Biochemist: The target is a carbon-nitrogen hydrolase family protein from Burkholderiales, possibly one domain of it: MKNDIRIAAAQTVDQHNFQANLVQHCRFIEAAGREGVELLVFPELSLTGYHREQASALSVEMTSPGLEALRRVSASSDVVAVAGAPLMVDGRLFIASMVIMPDGSMTSYCKQHLHPGEDLFFHPGSAGPANLESMGVALAICADTNFPEHAATASALSASIYAASCLITSRGYDQDSAQLSAYAAKHAYAVLLANHGGSTGGFEVAGKSAIWDEQGNCVSAALSTGAHLVIGERSSGQWTGRVMPQPFHEPI

The starting design is an 88-residue minibinder: MTKEEYRKEALKMLLLYSIDFIVEAYIEMDGDEDFEEVQEKTSKKINENISKISDEEANEIRQDLYDYYDGDDEAFDKLLEKLKKIMK

Structure prediction before any mutation:
Amino acid sequence: MKNDIRIAAAQTVDQHNFQANLVQHCRFIEAAGREGVELLVFPELSLTGYHREQASALSVEMTSPGLEALRRVSASSDVVAVAGAPLMVDGRLFIASMVIMPDGSMTSYCKQHLHPGEDLFFHPGSAGPANLESMGVALAICADTNFPEHAATASALSASIYAASCLITSRGYDQDSAQLSAYAAKHAYAVLLANHGGSTGGFEVAGKSAIWDEQGNCVSAALSTGAHLVIGERSSGQWTGRVMPQPFHEPI
Amino acid sequence: MTKEEYRKEALKMLLLYSIDFIVEAYIEMDGDEDFEEVQEKTSKKINENISKISDEEANEIRQDLYDYYDGDDEAFDKLLEKLKKIMK
């Protein structure tokens, strides 16, 4: 029996501006905290939007001052946040999930399987998918999910949740979502998809961020594009879900 | 630190990260000051004072910032007025 947990996908809308995206991220983390969410996952490259040629100029480092607001909000909300950014490490650029912990620590997962064309600008990551062992969470970034061995490795490392940060287009959604549902059933773990809610990098996106249970049943999903917090909770072996569109109500 | 103290620190970081945008607005409103001088003064005042305001005042500033990003241009004017009071 898997532990009780409340998780969410942050379906954010790229604001085409780092500061505006950063404010949106903080706002989602605060809302997730009010809802008792323990893990909040953002889309691929959510802090900057999807860029290849410009990604180096938009990149962050682990010590970037711009990430300090995320550390503070993670701590105040008691939420583990997984935010997308281009990460520069020793002159190498990666597509990364920045993992921000409520204790102030930050780690990263770097996309292992680059989409064609990304390899001209980014390096592939070498670490495996199991980045949040204490929560039983394995991280994936978009094209990672096209490789069954990536999903299988998460299972072999005893992940109970496979969390994917993606950019999935309207055209690709049916196939990609069916694949994610199938991984959930095959490996008996929950799957979370955090997809963009608005155009980014010139792509029209599907939105429809979602959570599937260990049988591959969808238990929570945004029905469209737009900014949404997509929540799923496992309690006593049962999943429930709900979705909150922005703006989030906040008591004064 | 309490949760509200962390929330004020997050607000401070968001304001300081956006400092050039805030300073540009003040220079446009007030005219004729050196950008670097206004930036240094404004940054210092924000850094010194955000932790000292009441939780209610911080919530109002935070809400104005969020409303501005939701497309409410009047909220930005309210934000600038509240920050001006803090800097006095």
């Amino acid at each position: 029996m898997k532990n009780d947990i409340r998780i969410a996908a942050a379906q954010t809308v790229d604001q085409h501006n780092f500061q505006a995206n950063l404010v949106q991220h903080c706002r989602f983390i605060e809302a997730a905290g009010r809802e008792g969410v323990e893990l909040l996952v953002f889309p691929e490259l959510s802090l900057t939007g999807y860029h290849r040629e410009q990604a180096s100029a938009l990149s962050v480092e682990m010590t970037s001052p711009g990430l300090e607001a995320l550390r503070r909000v993670s701590a105040s909300s008691d939420v583990v946040a997984v935010a997308g950014a281009p990460l520069m490490v020793d002159g190498r650029l990666f597509i990364a999930s920045m993992v921000i912990m409520p204790d102030g620590s930050m780690t990263s997962y770097c996309k292992q399987h680059l989409h064609p064309g990304e390899d001209l600008f980014f390096h592939p990551g070498s670490a495996g998918p199991a980045n949040l062992e204490s929560m039983g969470v394995a991280l994936a970034i978009c094209a990672d999910t096209n490789f069954p061995e990536h999903a299988a490795t998460a299972s072999a490392l005893s992940a109970s949740i496979y969390a994917a940060s993606c950019l999935i287009t309207s055209r690709g959604y049916d196939q990609d979502s069916a694949q994610l549902s199938a991984y959930a059933a095959k490996h008996a773990y929950a799957v979370l998809l955090a997809n963009h809610g608005g155009s980014t990098g010139g792509f029209e996106v599907a939105g429809k961020s979602a959570i599937w249970d260990e049988q591959g049943n969808c238990v929570s999903a945004a029905l469209s594009t737009g900014a949404h917090l997509v929540i799923g909770e496992r309690s006593s072996g049962q999943w429930t879900g709900r979705v909150m569109p922005q703006p989030f109500h906040e008591p004064i | 630190m309490t949760k509200e103290e962390y929330r004020k620190e997050a607000l401070k970081m968001l304001l300081l990260y956006s400092i050039d945008f805030i300073v540009e607005a003040y220079i446009e409103m007030d005219g004729d000051e050196d950008f670097e001088e206004v930036q240094e003064k404004t940054s210092k005042k924000i850094n010194e004072n955000i932790s000292k305001i009441s939780d209610e005042e911080a919530n109002e500033i935070r809400q104005d910032l969020y409303d501005y990003y939701d497309g409410d241009d009047e909220a930005f004017d309210k934000l600038l007025e509240k920050l001006k009071k803090i800097m006095k």

Where do they meet?

Structural biologist: Every structure and outcome here is computed, not measured. The site lies mainly on two helical stretches of the target, Phe18 to Glu30 and Pro65 to Ser76. Binder helix 1 reaches across both, while helix 3 sits against the first.

Biochemist: As a first step, does Leu14Tyr reduce the binder's hold on the target?

Structural biologist: Yes, the predicted hold is greatly reduced. Leu14, on binder helix 1, nestles among target Leu22, Cys26 and Ala69. With tyrosine, no reliable binding arrangement emerges, suggesting that this nonpolar patch cannot accommodate the larger ring.

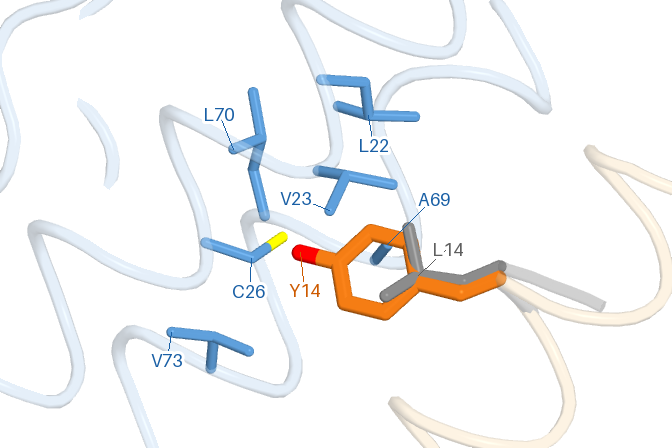
Leu14Tyr is overlaid on the earlier pose, with the old side chain gray, the new one orange and target residues, including Leu22, Cys26 and Ala69, blue. Only one of the repeated predictions is pictured each time, with dashes for its possible hydrogen bonds; a bond that most other predictions lack is treated as absent in the text.

Biochemist: Does Glu9Arg tighten or loosen the modelled complex?

Structural biologist: It loosens the modelled complex severely. Glu9, on binder helix 1, rests against target Arg72, whereas the variant has no dependable placement. Putting a positive charge where a negative one faces arginine probably causes repulsion.

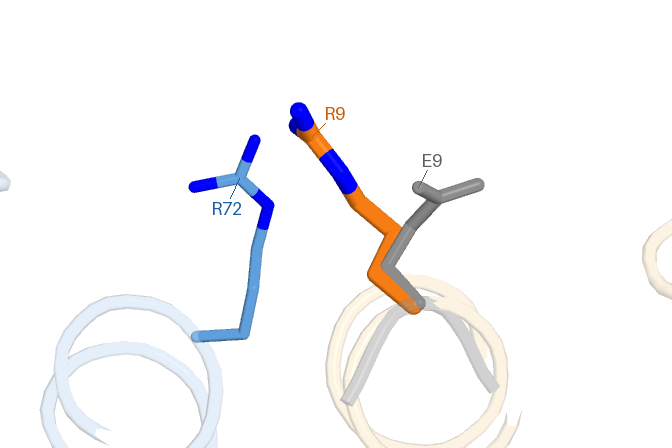
Glu9Arg is overlaid on the earlier pose beside target Arg72.

Biochemist: How does Leu14Phe alter the interaction?

Structural biologist: The predicted interaction is sharply diminished. Leucine's fit against target Leu22, Cys26 and Ala69 again gives way to an uncertain pose. Phenylalanine lacks tyrosine's hydroxyl, so aromatic bulk looks like the shared problem.

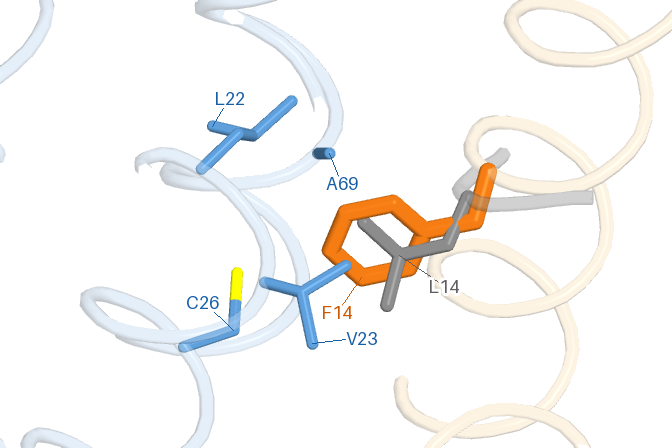
Leu14Phe is shown with target Leu22, Val23, Cys26 and Ala69.

Biochemist: Briefly, Tyr69Phe and binding?

Structural biologist: Essentially no predicted effect, so tyrosine stays. Either ring, on binder helix 3, lies against target Ala20 and Val23, which suggests the hydroxyl is dispensable. Binder Asp70 gains a hydrogen bond to target Gln246, without evident benefit.

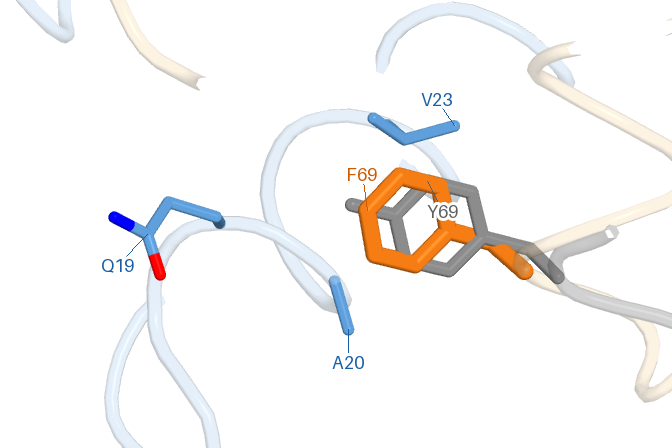
Tyr69Phe is shown with target Gln19, Ala20 and Val23.

Biochemist: Does Tyr66His weaken the hold?

Structural biologist: Yes, the computed hold is much weaker. Tyr66, on binder helix 3, leans on target Val23 and Arg27 and hydrogen-bonds to Glu30. The histidine variant cannot be placed with confidence; its shorter side chain may be unable to supply both packing and bond.

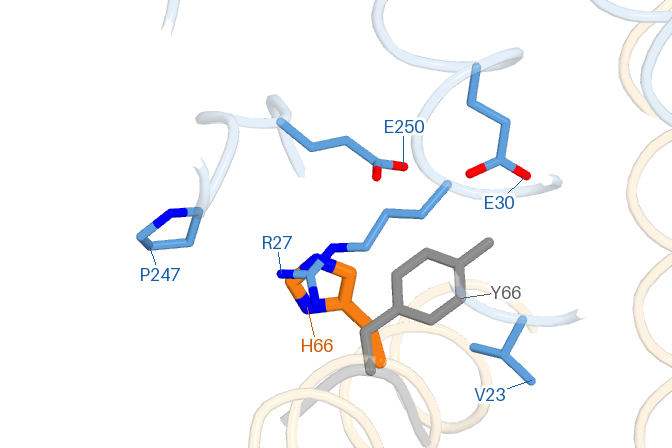
Tyr66His is overlaid on the earlier pose near target Val23, Arg27 and Glu30.

Biochemist: Is the complex tighter or looser with Tyr6Ile?

Structural biologist: Far looser, in the prediction. Tyr6, on binder helix 1, covers target Arg72, Ala75 and Ser76, and with isoleucine the pose becomes uncertain. A compact, branched side chain may be a poor replacement for that broad ring.

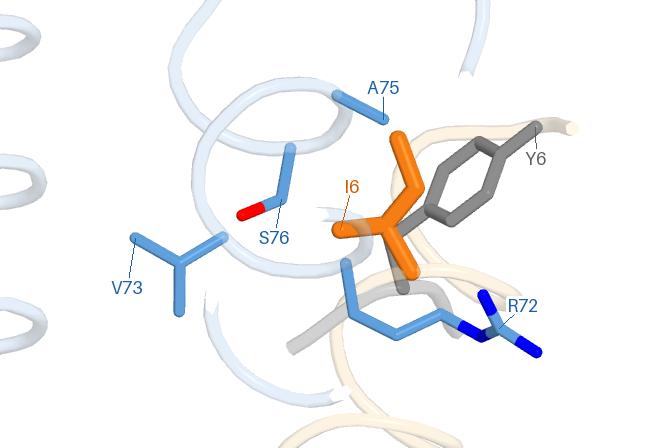
Tyr6Ile is overlaid on the earlier pose near target Arg72, Ala75 and Ser76.

Biochemist: What does Glu37Lys do to the interaction?

Structural biologist: It enhances the predicted interaction, giving the best design so far, and is carried forward. Neither residue, on binder helix 2, touches the target consistently, and binder Ala10 loses its contact with target Arg72. The contacts do not explain the gain.

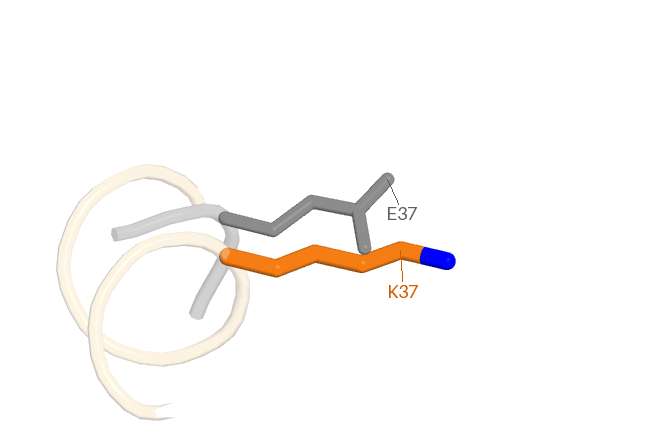
Glu37Lys is shown with no target residue close enough to draw.

Biochemist: Tyr69Glu and binding?

Structural biologist: It badly impairs predicted binding compared with the best design so far. The binder's ring over target Ala20 and Val23 is gone, and no convincing pose remains. Since phenylalanine is tolerated, this patch probably prefers a nonpolar surface to a carboxylate.

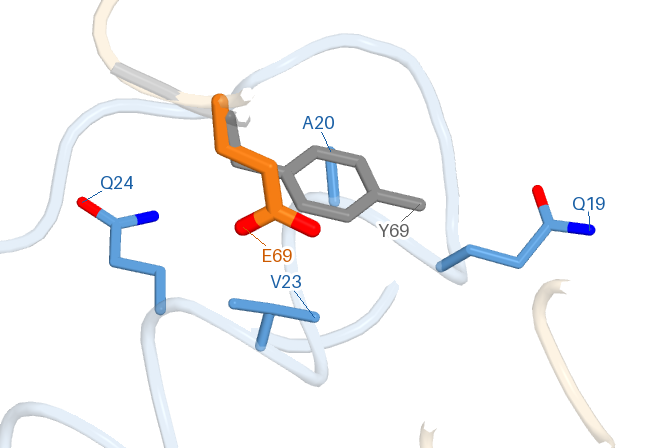
Tyr69Glu is overlaid on the earlier pose near target Gln19, Ala20 and Val23.

Biochemist: Does Tyr17Glu + Arg62Lys reduce the hold?

Structural biologist: No, the predicted hold becomes firmer, and both substitutions join the best design so far. On binder helix 1, Tyr17 touches target Phe18, Gln19, Leu22 and Gly66 going into this step; glutamate keeps only Leu22 and Gly66. On helix 3, Lys62 preserves arginine's salt bridge to target Glu30.

Elsewhere, binder Ala10 regains target Arg72, binder Tyr69 picks up target Gln19, and binder Arg7 loses its salt bridge to target Glu250. Neither substitution appears alone, so neither can take the credit.

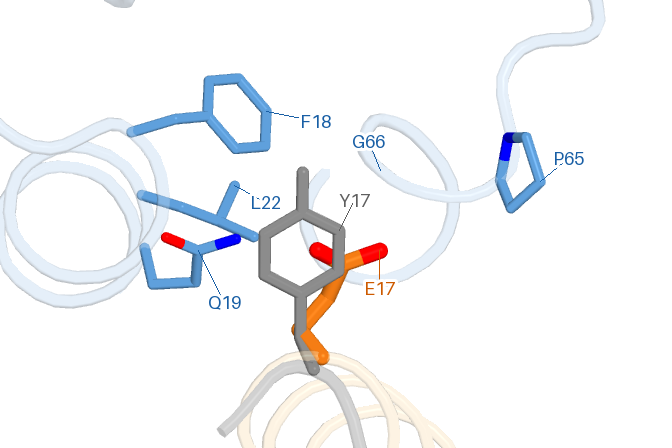
Tyr17Glu is shown with target Phe18, Gln19, Leu22 and Gly66.

Biochemist: Does Tyr66Trp tighten or loosen the complex?

Structural biologist: It loosens the modelled complex greatly. Tryptophan still lies against target Arg27 and Glu30, but loses tyrosine's contact with Val23 and its hydrogen bond to Glu30. A larger ring apparently cannot replace that shape and hydroxyl.

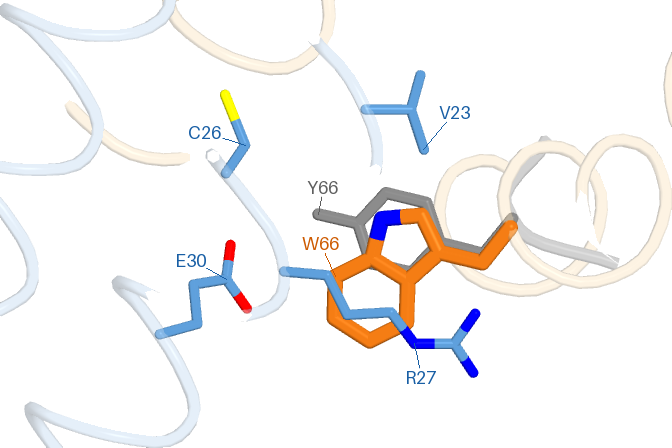
Tyr66Trp is shown with target Val23, Cys26, Arg27 and Glu30.

Biochemist: How does Arg7Tyr change the interaction?

Structural biologist: The computed interaction is much diminished. Both residues, on binder helix 1, merely graze target Ser76, so the contacts leave this loss unexplained.

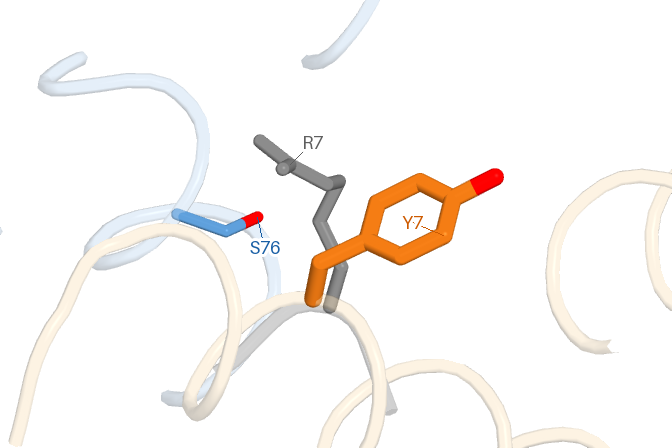
Arg7Tyr is shown with target Ser76.

Biochemist: In short, Tyr66Arg and binding?

Structural biologist: It severely impairs predicted binding. Tyrosine's contacts with target Val23, Arg27 and Glu30 give way to an unreliable placement. Arginine could in principle pair with target Glu30, but it lacks the ring and may be repelled by neighbouring Arg27.

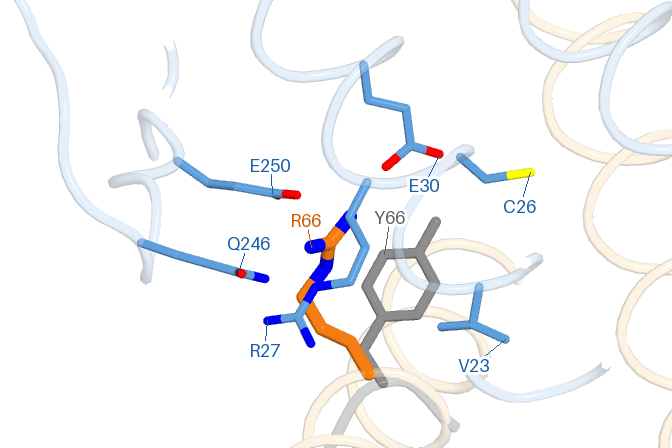
Tyr66Arg is overlaid on the earlier pose near target Val23, Arg27 and Glu30.

Biochemist: Does Tyr66Phe + Tyr69Phe lessen the hold?

Structural biologist: Yes, the predicted hold drops steeply. Binder Phe66 keeps the packing against target Val23, Arg27 and Glu30 and makes a backbone hydrogen bond with Arg27, but loses the bond to Glu30. Binder Phe69 retains target Ala20 and Val23 but loses Gln19, while binder Asp67 gains a salt bridge to target Arg27.

Tyr69Phe alone is neutral in the starting design, which casts suspicion on the missing hydroxyl at position 66, though this step does not isolate it.

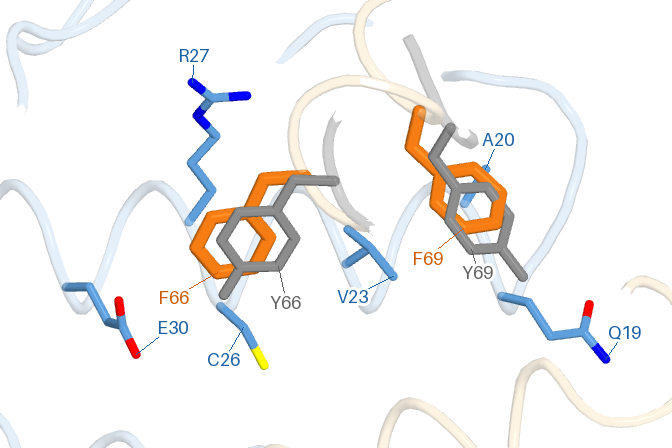
Tyr66Phe + Tyr69Phe is shown with target Gln19, Ala20, Val23, Arg27 and Glu30.

Biochemist: Tighter or looser with Leu14Ala + Gln63Trp?

Structural biologist: The modelled complex is far looser. Binder Leu14 fits against target Leu22, Cys26 and Ala69, while Gln63, on binder helix 3, only brushes target Glu250. The variant has no trustworthy pose. Alanine may leave a gap, or tryptophan may intrude; the effects cannot be separated.

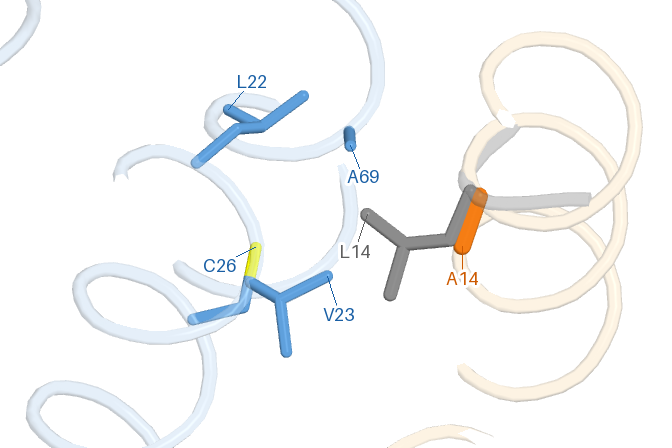
Leu14Ala is overlaid on the earlier pose near target Leu22, Cys26 and Ala69.

Biochemist: How does Tyr6Ile + Tyr66Phe alter the interaction?

Structural biologist: The predicted interaction is greatly diminished. Binder Ile6 still meets target Arg72, Ala75 and Ser76. Binder Phe66 keeps tyrosine's packing and adds target Cys26 and a backbone hydrogen bond with Arg27, but forfeits the bond to Glu30. Binder Lys3 gains a hydrogen bond to the backbone of target Ala75. Either substitution could be responsible, and the added contacts evidently do not compensate.

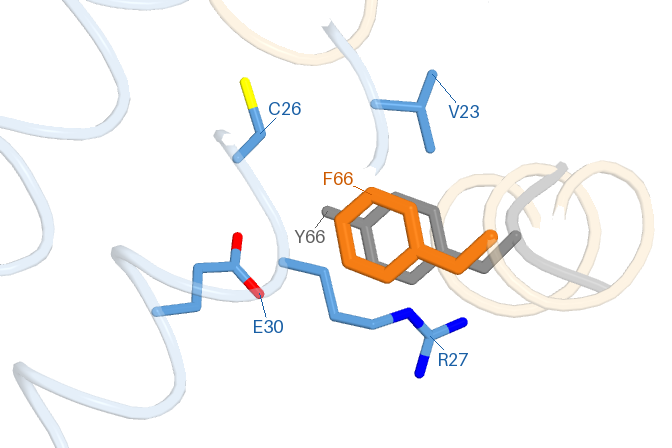
Tyr66Phe is shown with target Val23, Cys26, Arg27 and Glu30.

Biochemist: Briefly, Met13Ala and binding?

Structural biologist: It improves predicted binding and is kept in the best design so far. Alanine, on binder helix 1, touches target Glu68 and Ala69 just as methionine does. The unchanged partners offer no explanation, though a small, helix-favoring residue may let the helices fit together more easily.

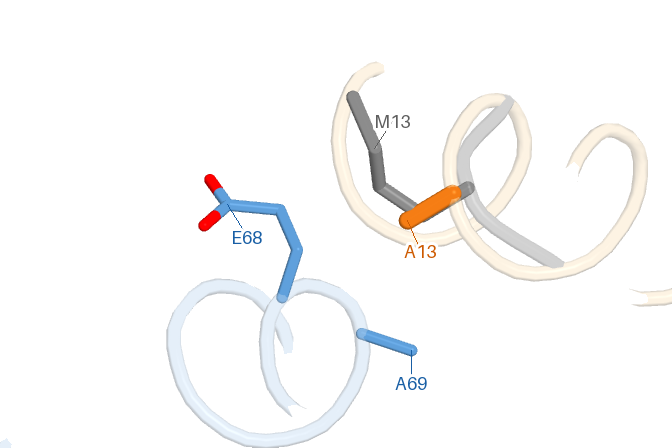
Met13Ala is shown with target Glu68 and Ala69.

Biochemist: Does Ala13Phe + Tyr66Arg reduce the hold?

Structural biologist: Yes, the expected hold is far weaker. Binder Ala13 sits against target Glu68 and Ala69, and binder Tyr66 against target Val23, Arg27 and Glu30; the variant finds no clear placement. Tyr66Arg is already damaging alone, so this says little about phenylalanine at position 13.

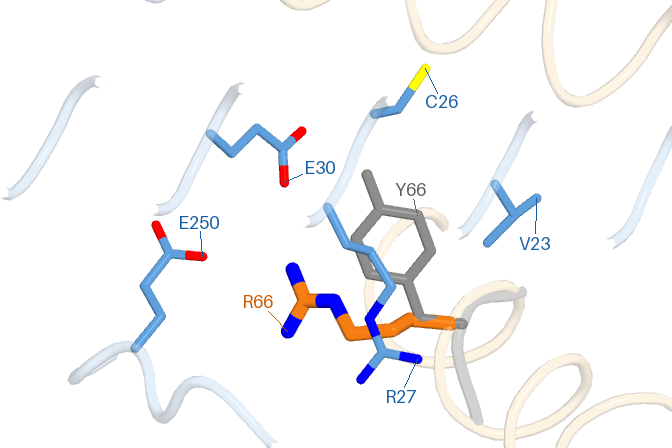
Tyr66Arg is overlaid on the earlier pose beside target Val23, Cys26, Arg27 and Glu30.

Biochemist: Which design is best overall?

Structural biologist: The one carrying Met13Ala + Tyr17Glu + Glu37Lys + Arg62Lys. It is predicted to bind far better than the start, with a confidently modelled interface. Its sequence is: MTKEEYRKEALKALLLESIDFIVEAYIEMDGDEDFEKVQEKTSKKINENISKISDEEANEIKQDLYDYYDGDDEAFDKLLEKLKKIMK

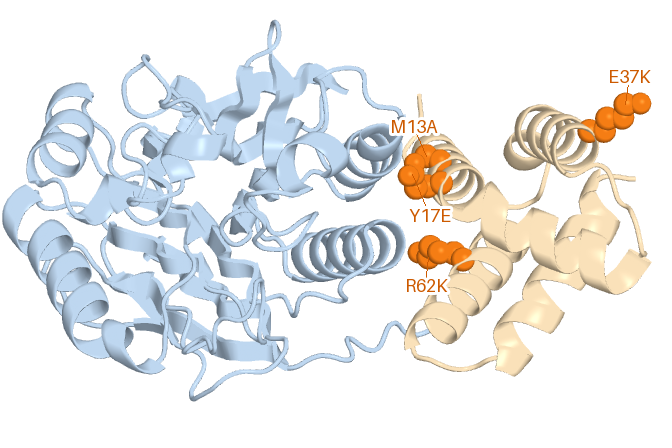
The whole final complex shows the target in pale blue, the binder in pale orange and side chains that differ from the start as orange spheres.

Biochemist: What does this target want from a binder?

Structural biologist: On binder helix 1, the predictions favor a medium-sized aliphatic Leu14 against target Leu22, Cys26 and Ala69, a broad Tyr6 ring over target Arg72, Ala75 and Ser76, an acidic Glu9 beside target Arg72, and a small residue at position 13.

On binder helix 3, they favor Tyr66, with its ring against target Val23 and Arg27 and its hydrogen bond to Glu30, plus an aromatic residue at position 69. Salt bridges join binder Lys62 to target Glu30 and binder Asp70 to target Arg27. Binder Glu17, finally resting against target Phe18 and Leu22, is supported only together with Lys62. Binder Lys37 is preferred to glutamate, and Arg7 to tyrosine, for unclear reasons.

In the binder, the predictions argue against aromatic bulk at position 14, arginine at 9, isoleucine at 6, glutamate at 69 and replacing Tyr66.